Q: An aspartate at the end of a helix, cradled by an antibody's heavy-chain loops, marks this site. The target is an archaeal HTH luxR-type domain-containing protein, and the binder is an Fv.

Target: MALTDRERQILRLHADGLSDYKIARKLKMETPNVTRSRNNALKKLRCAKADLEFANSLTIHGSRKQ

Starting Fv: VH: EVQLVESGGGLVQPGGSLKLSCAASGFTFSSNFMHWVRQASGKGLEWVGRIKTKRVNYATAYAASMRGRLTISRDDSKNTAFLQMNSLKSDDTAMYYCVIQPIIDGNQWGQGTLVTVSS VL: DIVMTQSPLSLSVTPGEPASISCRSSQSSPYPDAPYYLEWYLQKPGQSPQPLIYLLSNRASGVPDRFSGSGSGTDFTLKIIRVEAEDAGTYYCMQSHEEPRTFGQGTRLEIK

Here is the predicted structure of the unmutated complex.
């Protein structure tokens, strides 16, 4: 599940320190919709991180290194 | 893996100065705000201040109790944040932590460095 | 400054039983319809605080689903549905809604 363009936009503003209220005003959205979109985006990121950690715990060939 | 390692603590007399460092690794340091939080022995946690990123002009903010006595800075090329403390008082004695706030996983804390101000 | 008040300050729980820790803020959110930016931390003896919950109800990575955060208005709760020995330590709430960020005074959880 990839981040949508709106989700990326919201996460960038969140990372810049804006509250959901101020993000909503800036993007002309309702605050609850910003919150929902941000939480969905965070869930997608947590799932992606967990998948990468799972993949990193696997090794295809410990005896084939070099 | 995220690592934050504070250093520069020690024993200092009232009126003295210290500069604390926070060395970071395992993440993109330059994309994260850096906060300082302190904890006096047997007491609660107190936010000291923070510095934002280059994208937002390295903006700083400080707790009122420390205003005028602190400067927070960072060197993104060295993955290091700094806390300059001046005119230290005995009630500044505490463990000092650097803290980041990533987009996910909640805030990550270093191990702390102890500052003791004793007269 | 927003004052965060935790209760109880101390509790002792039998393994496998639930625990609940309350955190109350001195002010409600100044932003309409915005969630309160509340976080929960666990500090084990000799360690720095570790994140449990951020943005009111989001579990930090590696935190078991037996931990949950909730709340509204000025009243917030951390719940542990089945306490385990590794859960012992001091729990702090923190608001990041306004600067200065402020912490509750802590709740010591002991395991019987």
């Amino acid at each position: 599940m990839a981040l949508t363009d709106r989700e990326r936009q919201i996460l960038r503003l969140h990372a810049d320190g804006l509250s959901d209220y101020k993000i909503a005003r800036k993007l002309k959205m309702e605050t609850p919709n910003v919150t929902r979109s941000r939480n969905n985006a965070l869930k997608k990121l947590r799932c992606a991180k967990a998948d990468l950690e799972f993949a990193n715990s696997l090794t295809i060939h410990g005896s084939r290194k070099q | 893996e995220v690592q934050l390692v504070e250093s520069g603590g020690g024993l200092v007399q009232p009126g003295g100065s210290l500069k604390l460092s926070c060395a970071a690794s395992g993440f993109t340091f330059s994309s994260n705000f850096m906060h300082w939080v302190r904890q006096a022995s047997g007491k609660g946690l107190e936010w000291v201040g923070r510095i934002k990123t280059k994208r937002v002009n390295y903006a700083t903010a400080y707790a009122a109790s420390m205003r005028g006595r602190l400067t927070i800075s960072r060197d993104d090329s060295k993955n290091t944040a700094f806390l300059q403390m001046n005119s230290l008082k005995s009630d500044d004695t505490a463990m000092y932590y650097c803290v980041i706030q990533p987009i996910i996983d909640g805030n990550q804390w270093g191990q702390g460095t102890l500052v003791t101000v004793s007269s | 400054d927003i004052v965060m008040t935790q209760s109880p300050l101390s509790l002792s729980v039998t393994p496998g039983e639930p625990a609940s820790i309350s955190c109350r803020s001195s002010q409600s959110s100044p932003y309409p319809d915005a969630p309160y930016y509340l976080e929960w931390y666990l500090q084990k003896p000799g360690q720095s605080p570790q994140p449990l919950i951020y943005l009111l109800s989001n579990r930090a990575s590696g935190v078991p689903d037996r931990f949950s955060g909730s709340g509204s208005g000025t009243d917030f709760t951390l719940k542990i549905i089945r306490v385990e020995a590794e859960d012992a330590g001091t729990y702090y709430c923190m608001q990041s809604h306004e600067e200065p960020r402020t912490f509750g005074q802590g709740t010591r959880l002991e395991i019987k």

How do the two meet?

A: All the structures and binding outcomes here come from computation, not measurement. Numbering runs sequentially along each chain, with no antibody scheme. The aspartate is target D16, met by heavy CDR-H1 and CDR-H2. CDR-H3 lies against target A15 and the helix running through L42 to K49, while light CDR-L1 covers the area around target Y21. Each step is compared with the parent, the best design so far.

Q: Step 1 is heavy R55Y/light P32G. Heavy R55 forms a salt bridge with target D16 and lies against the like-charged R12, while light P32 rests on target Y21. What happens?

A: The variant ranks lower. Its pose is too uncertain to read contacts from. Losing the salt bridge is a plausible cost, as is loosening a loop with glycine, but the two cannot be separated here.

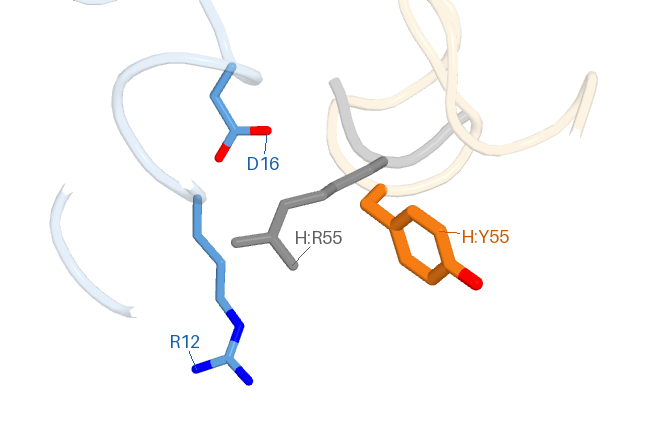
Heavy R55Y is shown with the old side chain in gray, the new one in orange, and target R12 and D16 in blue. Dashes in these pictures mark polar contacts in a single prediction; only those that persist from model to model count as bonds in the text.

Q: Step 2 is heavy F33Y/D105N. Heavy F33 covers target D16 and G17, and heavy D105 pairs with target K49. How do these edits fare?

A: Predicted binding is greatly reduced, and no reliable pose emerges. Asparagine lacks the charge for a salt bridge, and tyrosine's added hydroxyl may crowd the end of the helix. Either could be responsible.

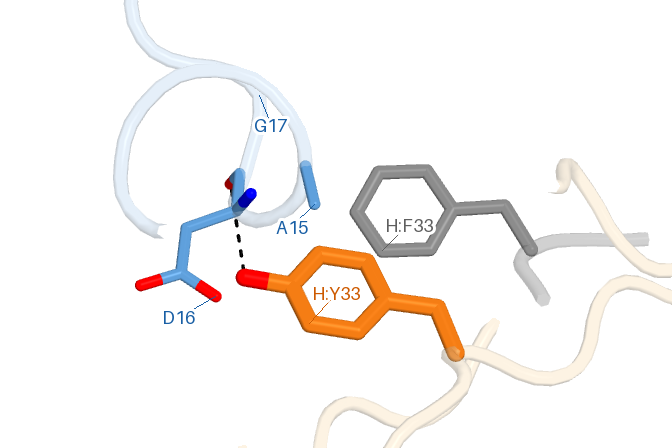
Heavy F33Y is shown beside target A15, D16 and G17.

Q: Step 3, heavy F33K/R55W, changes both the ring and the arginine that meet target D16. What is the result?

A: The pair is predicted to destabilize the complex. With no dependable pose, the reason is a guess: a lysine near the aspartate may not make up for losing both the flat ring and the existing salt bridge.

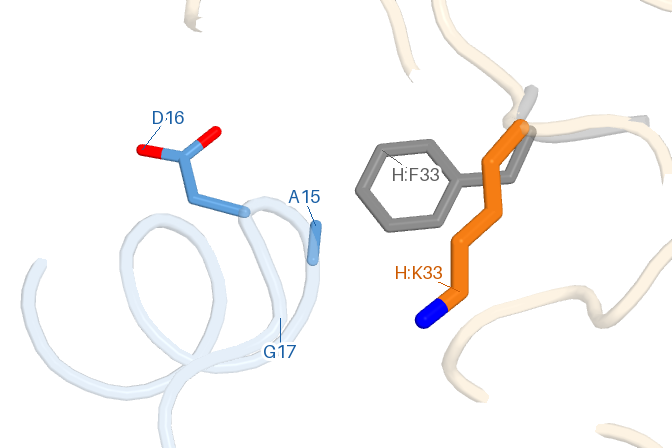
Heavy F33K is laid onto the parent's pose beside target A15, D16 and G17.

Q: Step 4 is light N58F, in CDR-L2, where the asparagine only grazes target N39 and R46. How does it rank?

A: It ranks higher and becomes the parent. Light F58 settles against target L42 and R46, probably covering the leucine and the arginine's nonpolar stem better than a small amide can. Elsewhere, light Y37 shifts its packing from target S19 to H14, heavy I104 leaves target L42, and light P35 leaves target T35.

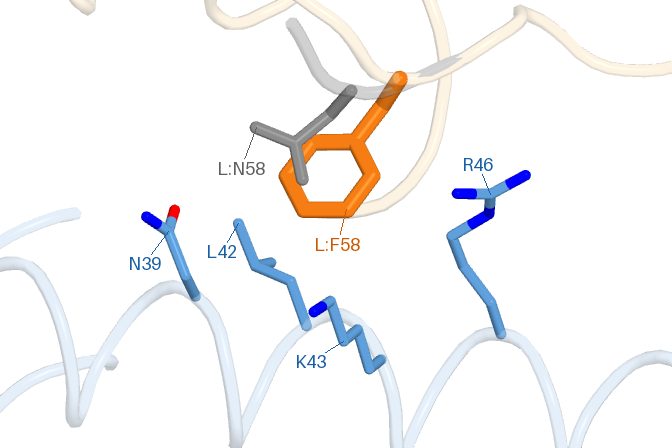
Light N58F is shown with target N39, L42, K43 and R46.

Q: Step 5 is heavy I103E/I104Y, in CDR-H3. Heavy I103 now brushes target L11, A15 and L42, and heavy I104 leans on target L45 and K49. What follows?

A: The edits are predicted to diminish binding sharply, and the pose is uncertain. This patch is largely nonpolar, so burying a glutamate could be costly, and tyrosine may fit poorly. Neither edit is isolated.

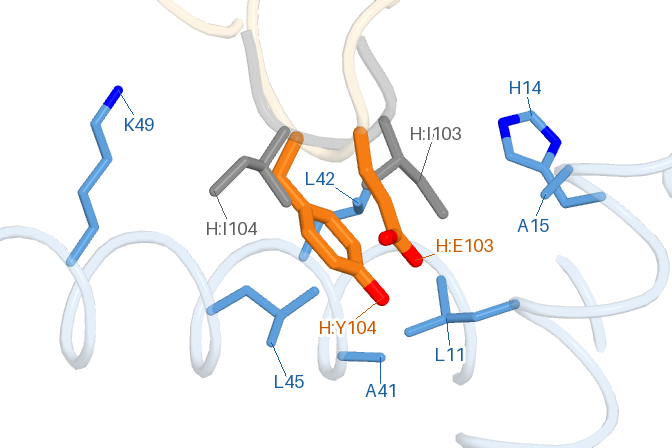
Heavy I103E/I104Y is laid onto the parent's pose near target L11, A15, L42, L45 and K49.

Q: Step 6 is heavy R55Y alone. The arginine still bridges to target D16 beside R12. What does the single edit do?

A: It ranks far lower, without a trustworthy pose. This time the loss belongs to one position. The pairing with target D16 seems to be worth more than any relief from removing a positive charge near target R12.

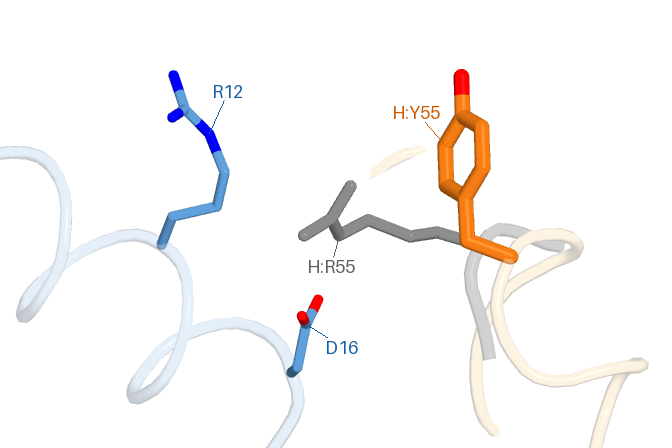
Heavy R55Y is laid onto the parent's pose next to target R12 and D16.

Q: Step 7 is heavy R55S/light P32D. The arginine has the same partners, and the proline now rests on target T31. What is the outcome?

A: Predicted binding is much reduced, and the binder cannot be placed with confidence. Serine has neither arginine's reach nor its charge, which fits step 6, though the light-chain edit may also contribute.

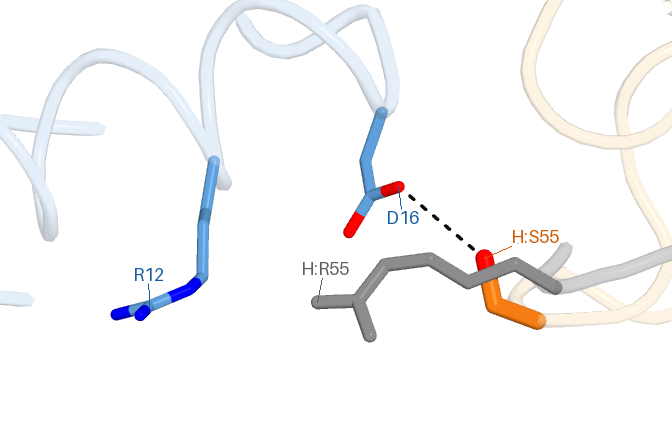
Heavy R55S is shown with target R12 and D16.

Q: Step 8 is heavy V56N/light Y36R. Heavy V56 sits against target D16, and light Y36 against target T35. How does this pair do?

A: It is predicted to stabilize the complex, and both edits carry forward. Heavy N56 only skims target D16, and light R36 lands near the like-charged target R38, so their own contacts do not explain the gain. It may come from CDR-L1 settling differently: light P32 and D33 now lie against target Y21, and light D33 hydrogen-bonds to its backbone, although light Y37 loses target H14.

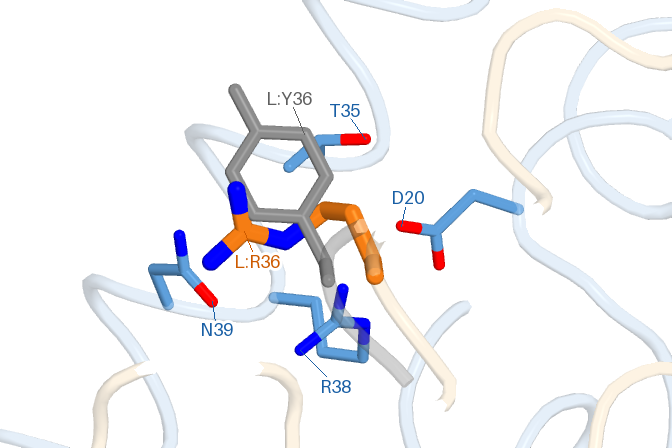
Light Y36R is shown among target D20, T35, R38 and N39.

Q: Step 9 is light Y31E/R59Y. Light Y31 contacts target Y21, and light R59 hydrogen-bonds through its backbone to target R46. What changes?

A: Predicted binding is improved, making this the parent. Light E31 keeps the contact with target Y21 and adds a hydrogen bond to S19 and a salt bridge to K22. Light Y59 retains the backbone bond. Light L55 gains packing on target H14, while light Y54 loses its bond to target R46. The glutamate's polar contacts are the likelier explanation, but the edits come together.

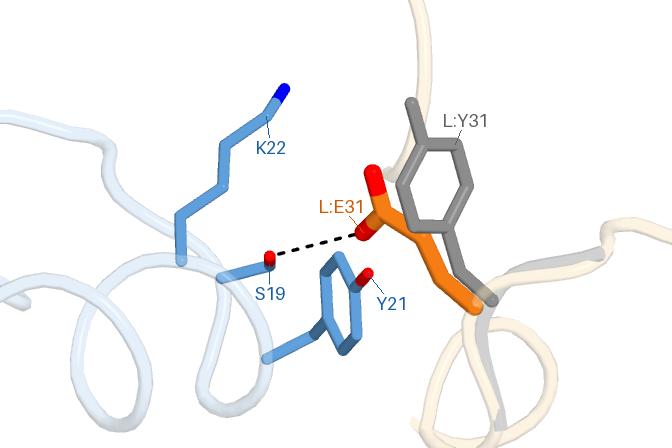
Light Y31E is shown with target S19, Y21 and K22.

Q: Step 10 is light E31L/P32G. The glutamate holds target S19, Y21 and K22, and the proline touches target Y21 and T31. Where does this one land?

A: It ranks far lower than the parent. Neither new residue keeps a lasting contact, and light D33 comes away from target D20, although light Y37 gains a hydrogen bond there. Removing a charged anchor and a stiff proline together probably unsettles the loop.

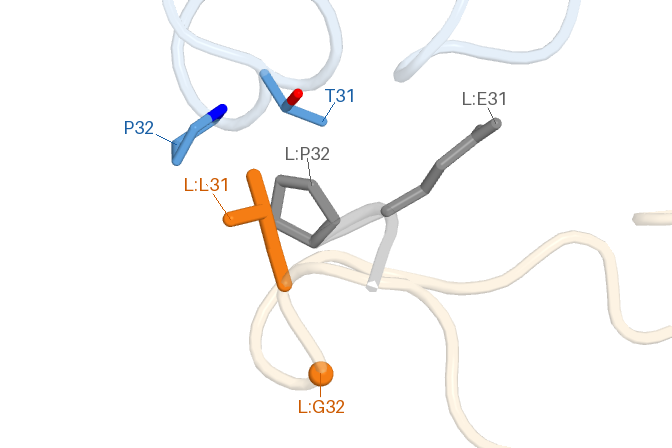
Light E31L/P32G is shown near target T31 and P32, with the parent laid onto the new pose.

Q: Step 11 is light D33W. This aspartate hydrogen-bonds to the backbone of target D20 and Y21 and nestles against both and T31, despite sharing D20's charge. What does tryptophan do?

A: It is predicted to diminish binding. Light W33 finds no stable partner on the target. A small carboxylate can accept hydrogen bonds from backbone amides, a role the bulky indole presumably cannot fill.

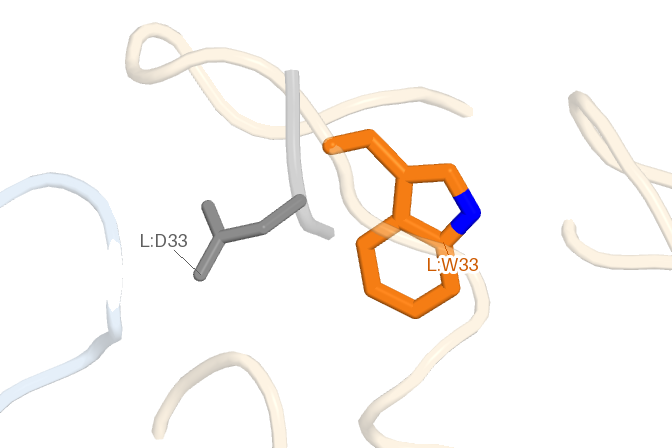
Light D33W is shown with the parent laid onto the new pose and no target residue near enough to draw.

Q: Step 12 is heavy I103W. In this parent the isoleucine rests on target A15. How does the edit fare?

A: The design ranks lower. Yet heavy W103 reaches target L11, H14, A15, L42 and L45, so its contacts alone do not explain the result. Light L55 loses target H14 and light Y54 regains its bond to target R46, suggesting that the large ring may shift the neighboring fit.

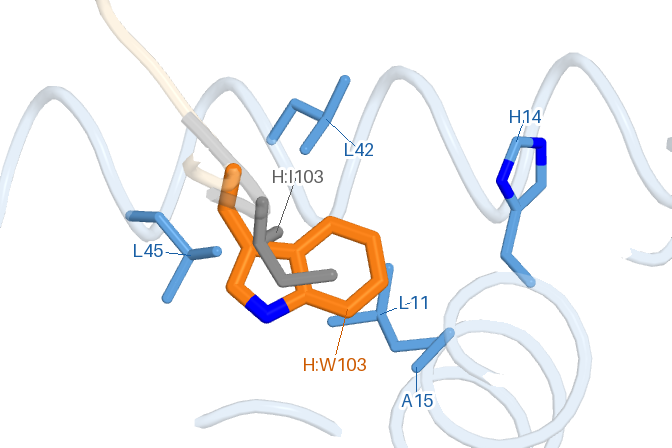
Heavy I103W is shown among target L11, H14, A15, L42 and L45.

Q: Step 13 is heavy F33A/light E31W. The phenylalanine lies on target D16, and the glutamate engages target S19, Y21 and K22. What is predicted?

A: The edits are expected to destabilize the complex. Heavy A33 makes no persistent contact, and light W31 keeps target Y21 without the hydrogen bond or salt bridge. Heavy K52 and N56 pick up contacts with target D16, light Y37 bonds to target D20, and light R36 moves away from target R38. These changes apparently fail to offset one or both losses.

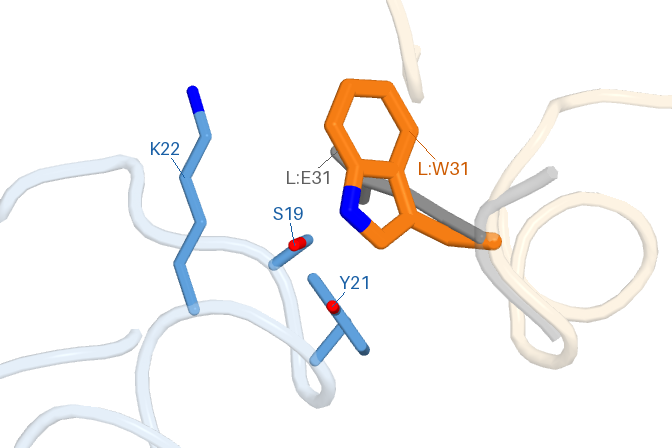
Light E31W is shown beside target S19, Y21 and K22.

Q: Step 14 is light D33M, replacing the aspartate that bonds to the backbone of target D20 and Y21. How does methionine compare?

A: Predicted binding is greatly reduced. Light M33 touches target P32 instead, while light Y37 and Y54 gain hydrogen bonds to target D20 and R46, respectively. Together with step 11, this suggests that the aspartate's backbone bonds outweigh its repulsion from target D20.

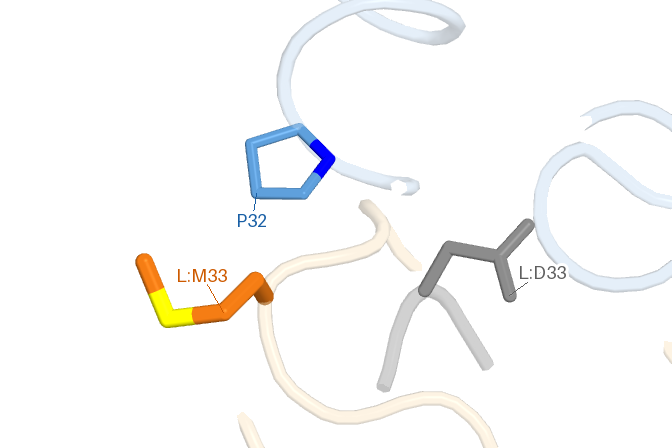
Light D33M is shown near target P32, with the parent laid onto the new pose.

Q: Step 15 is heavy P102R, at a CDR-H3 proline that has no consistent contact with the target. What happens?

A: The edit is predicted to boost binding and is kept. Heavy R102 has no consistent partner either, and heavy I104 loses its packing on target K49, so the contacts leave the gain unexplained. A change in loop shape or overall charge is possible.

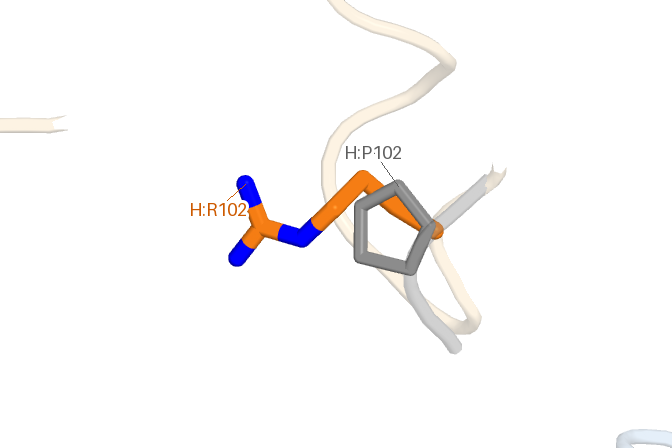
Heavy P102R is shown with no target residue close enough to draw.

Q: Which design is best overall?

A: The one from step 15, carrying heavy V56N/P102R and light Y31E/Y36R/N58F/R59Y. It ranks far higher than the start, and its interface is predicted with confidence.

Final Fv: VH: EVQLVESGGGLVQPGGSLKLSCAASGFTFSSNFMHWVRQASGKGLEWVGRIKTKRNNYATAYAASMRGRLTISRDDSKNTAFLQMNSLKSDDTAMYYCVIQRIIDGNQWGQGTLVTVSS VL: DIVMTQSPLSLSVTPGEPASISCRSSQSSPEPDAPRYLEWYLQKPGQSPQPLIYLLSFYASGVPDRFSGSGSGTDFTLKIIRVEAEDAGTYYCMQSHEEPRTFGQGTRLEIK

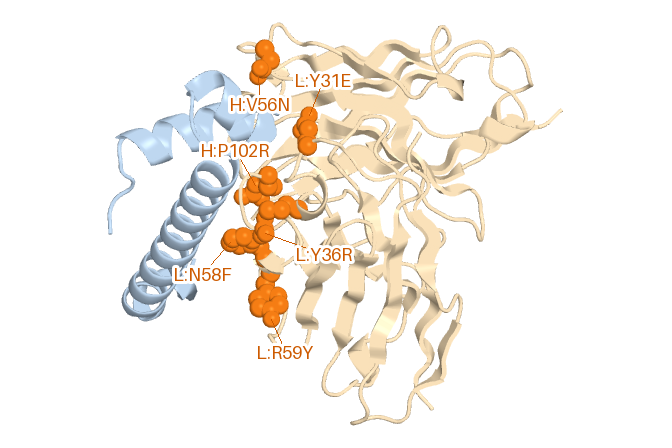
The whole final complex is shown with the target in pale blue, the binder in pale orange, and side chains that differ from the start as orange spheres.

Q: What does this target want from a binder?

A: On the heavy chain, the predictions favor R55 pairing with target D16, and a moderately sized nonpolar side chain, I103, on target A15. They also keep heavy F33 over target D16, heavy I104 on target L45 and heavy D105 paired with target K49, though these are changed only alongside other edits. Arginine is preferred to proline at heavy 102, for unclear reasons.

On the light chain, they favor aromatic F58 over target L42 and R46, and small, acidic D33 at the backbone of target D20 and Y21. Paired edits also point to acidic light E31 facing target S19 and K22, with rigid light P32 beside it.

The predictions argue against trading these salt bridges and backbone bonds for bulk, enlarging heavy I103 to tryptophan, or removing a well-paired charge merely because a like charge sits nearby.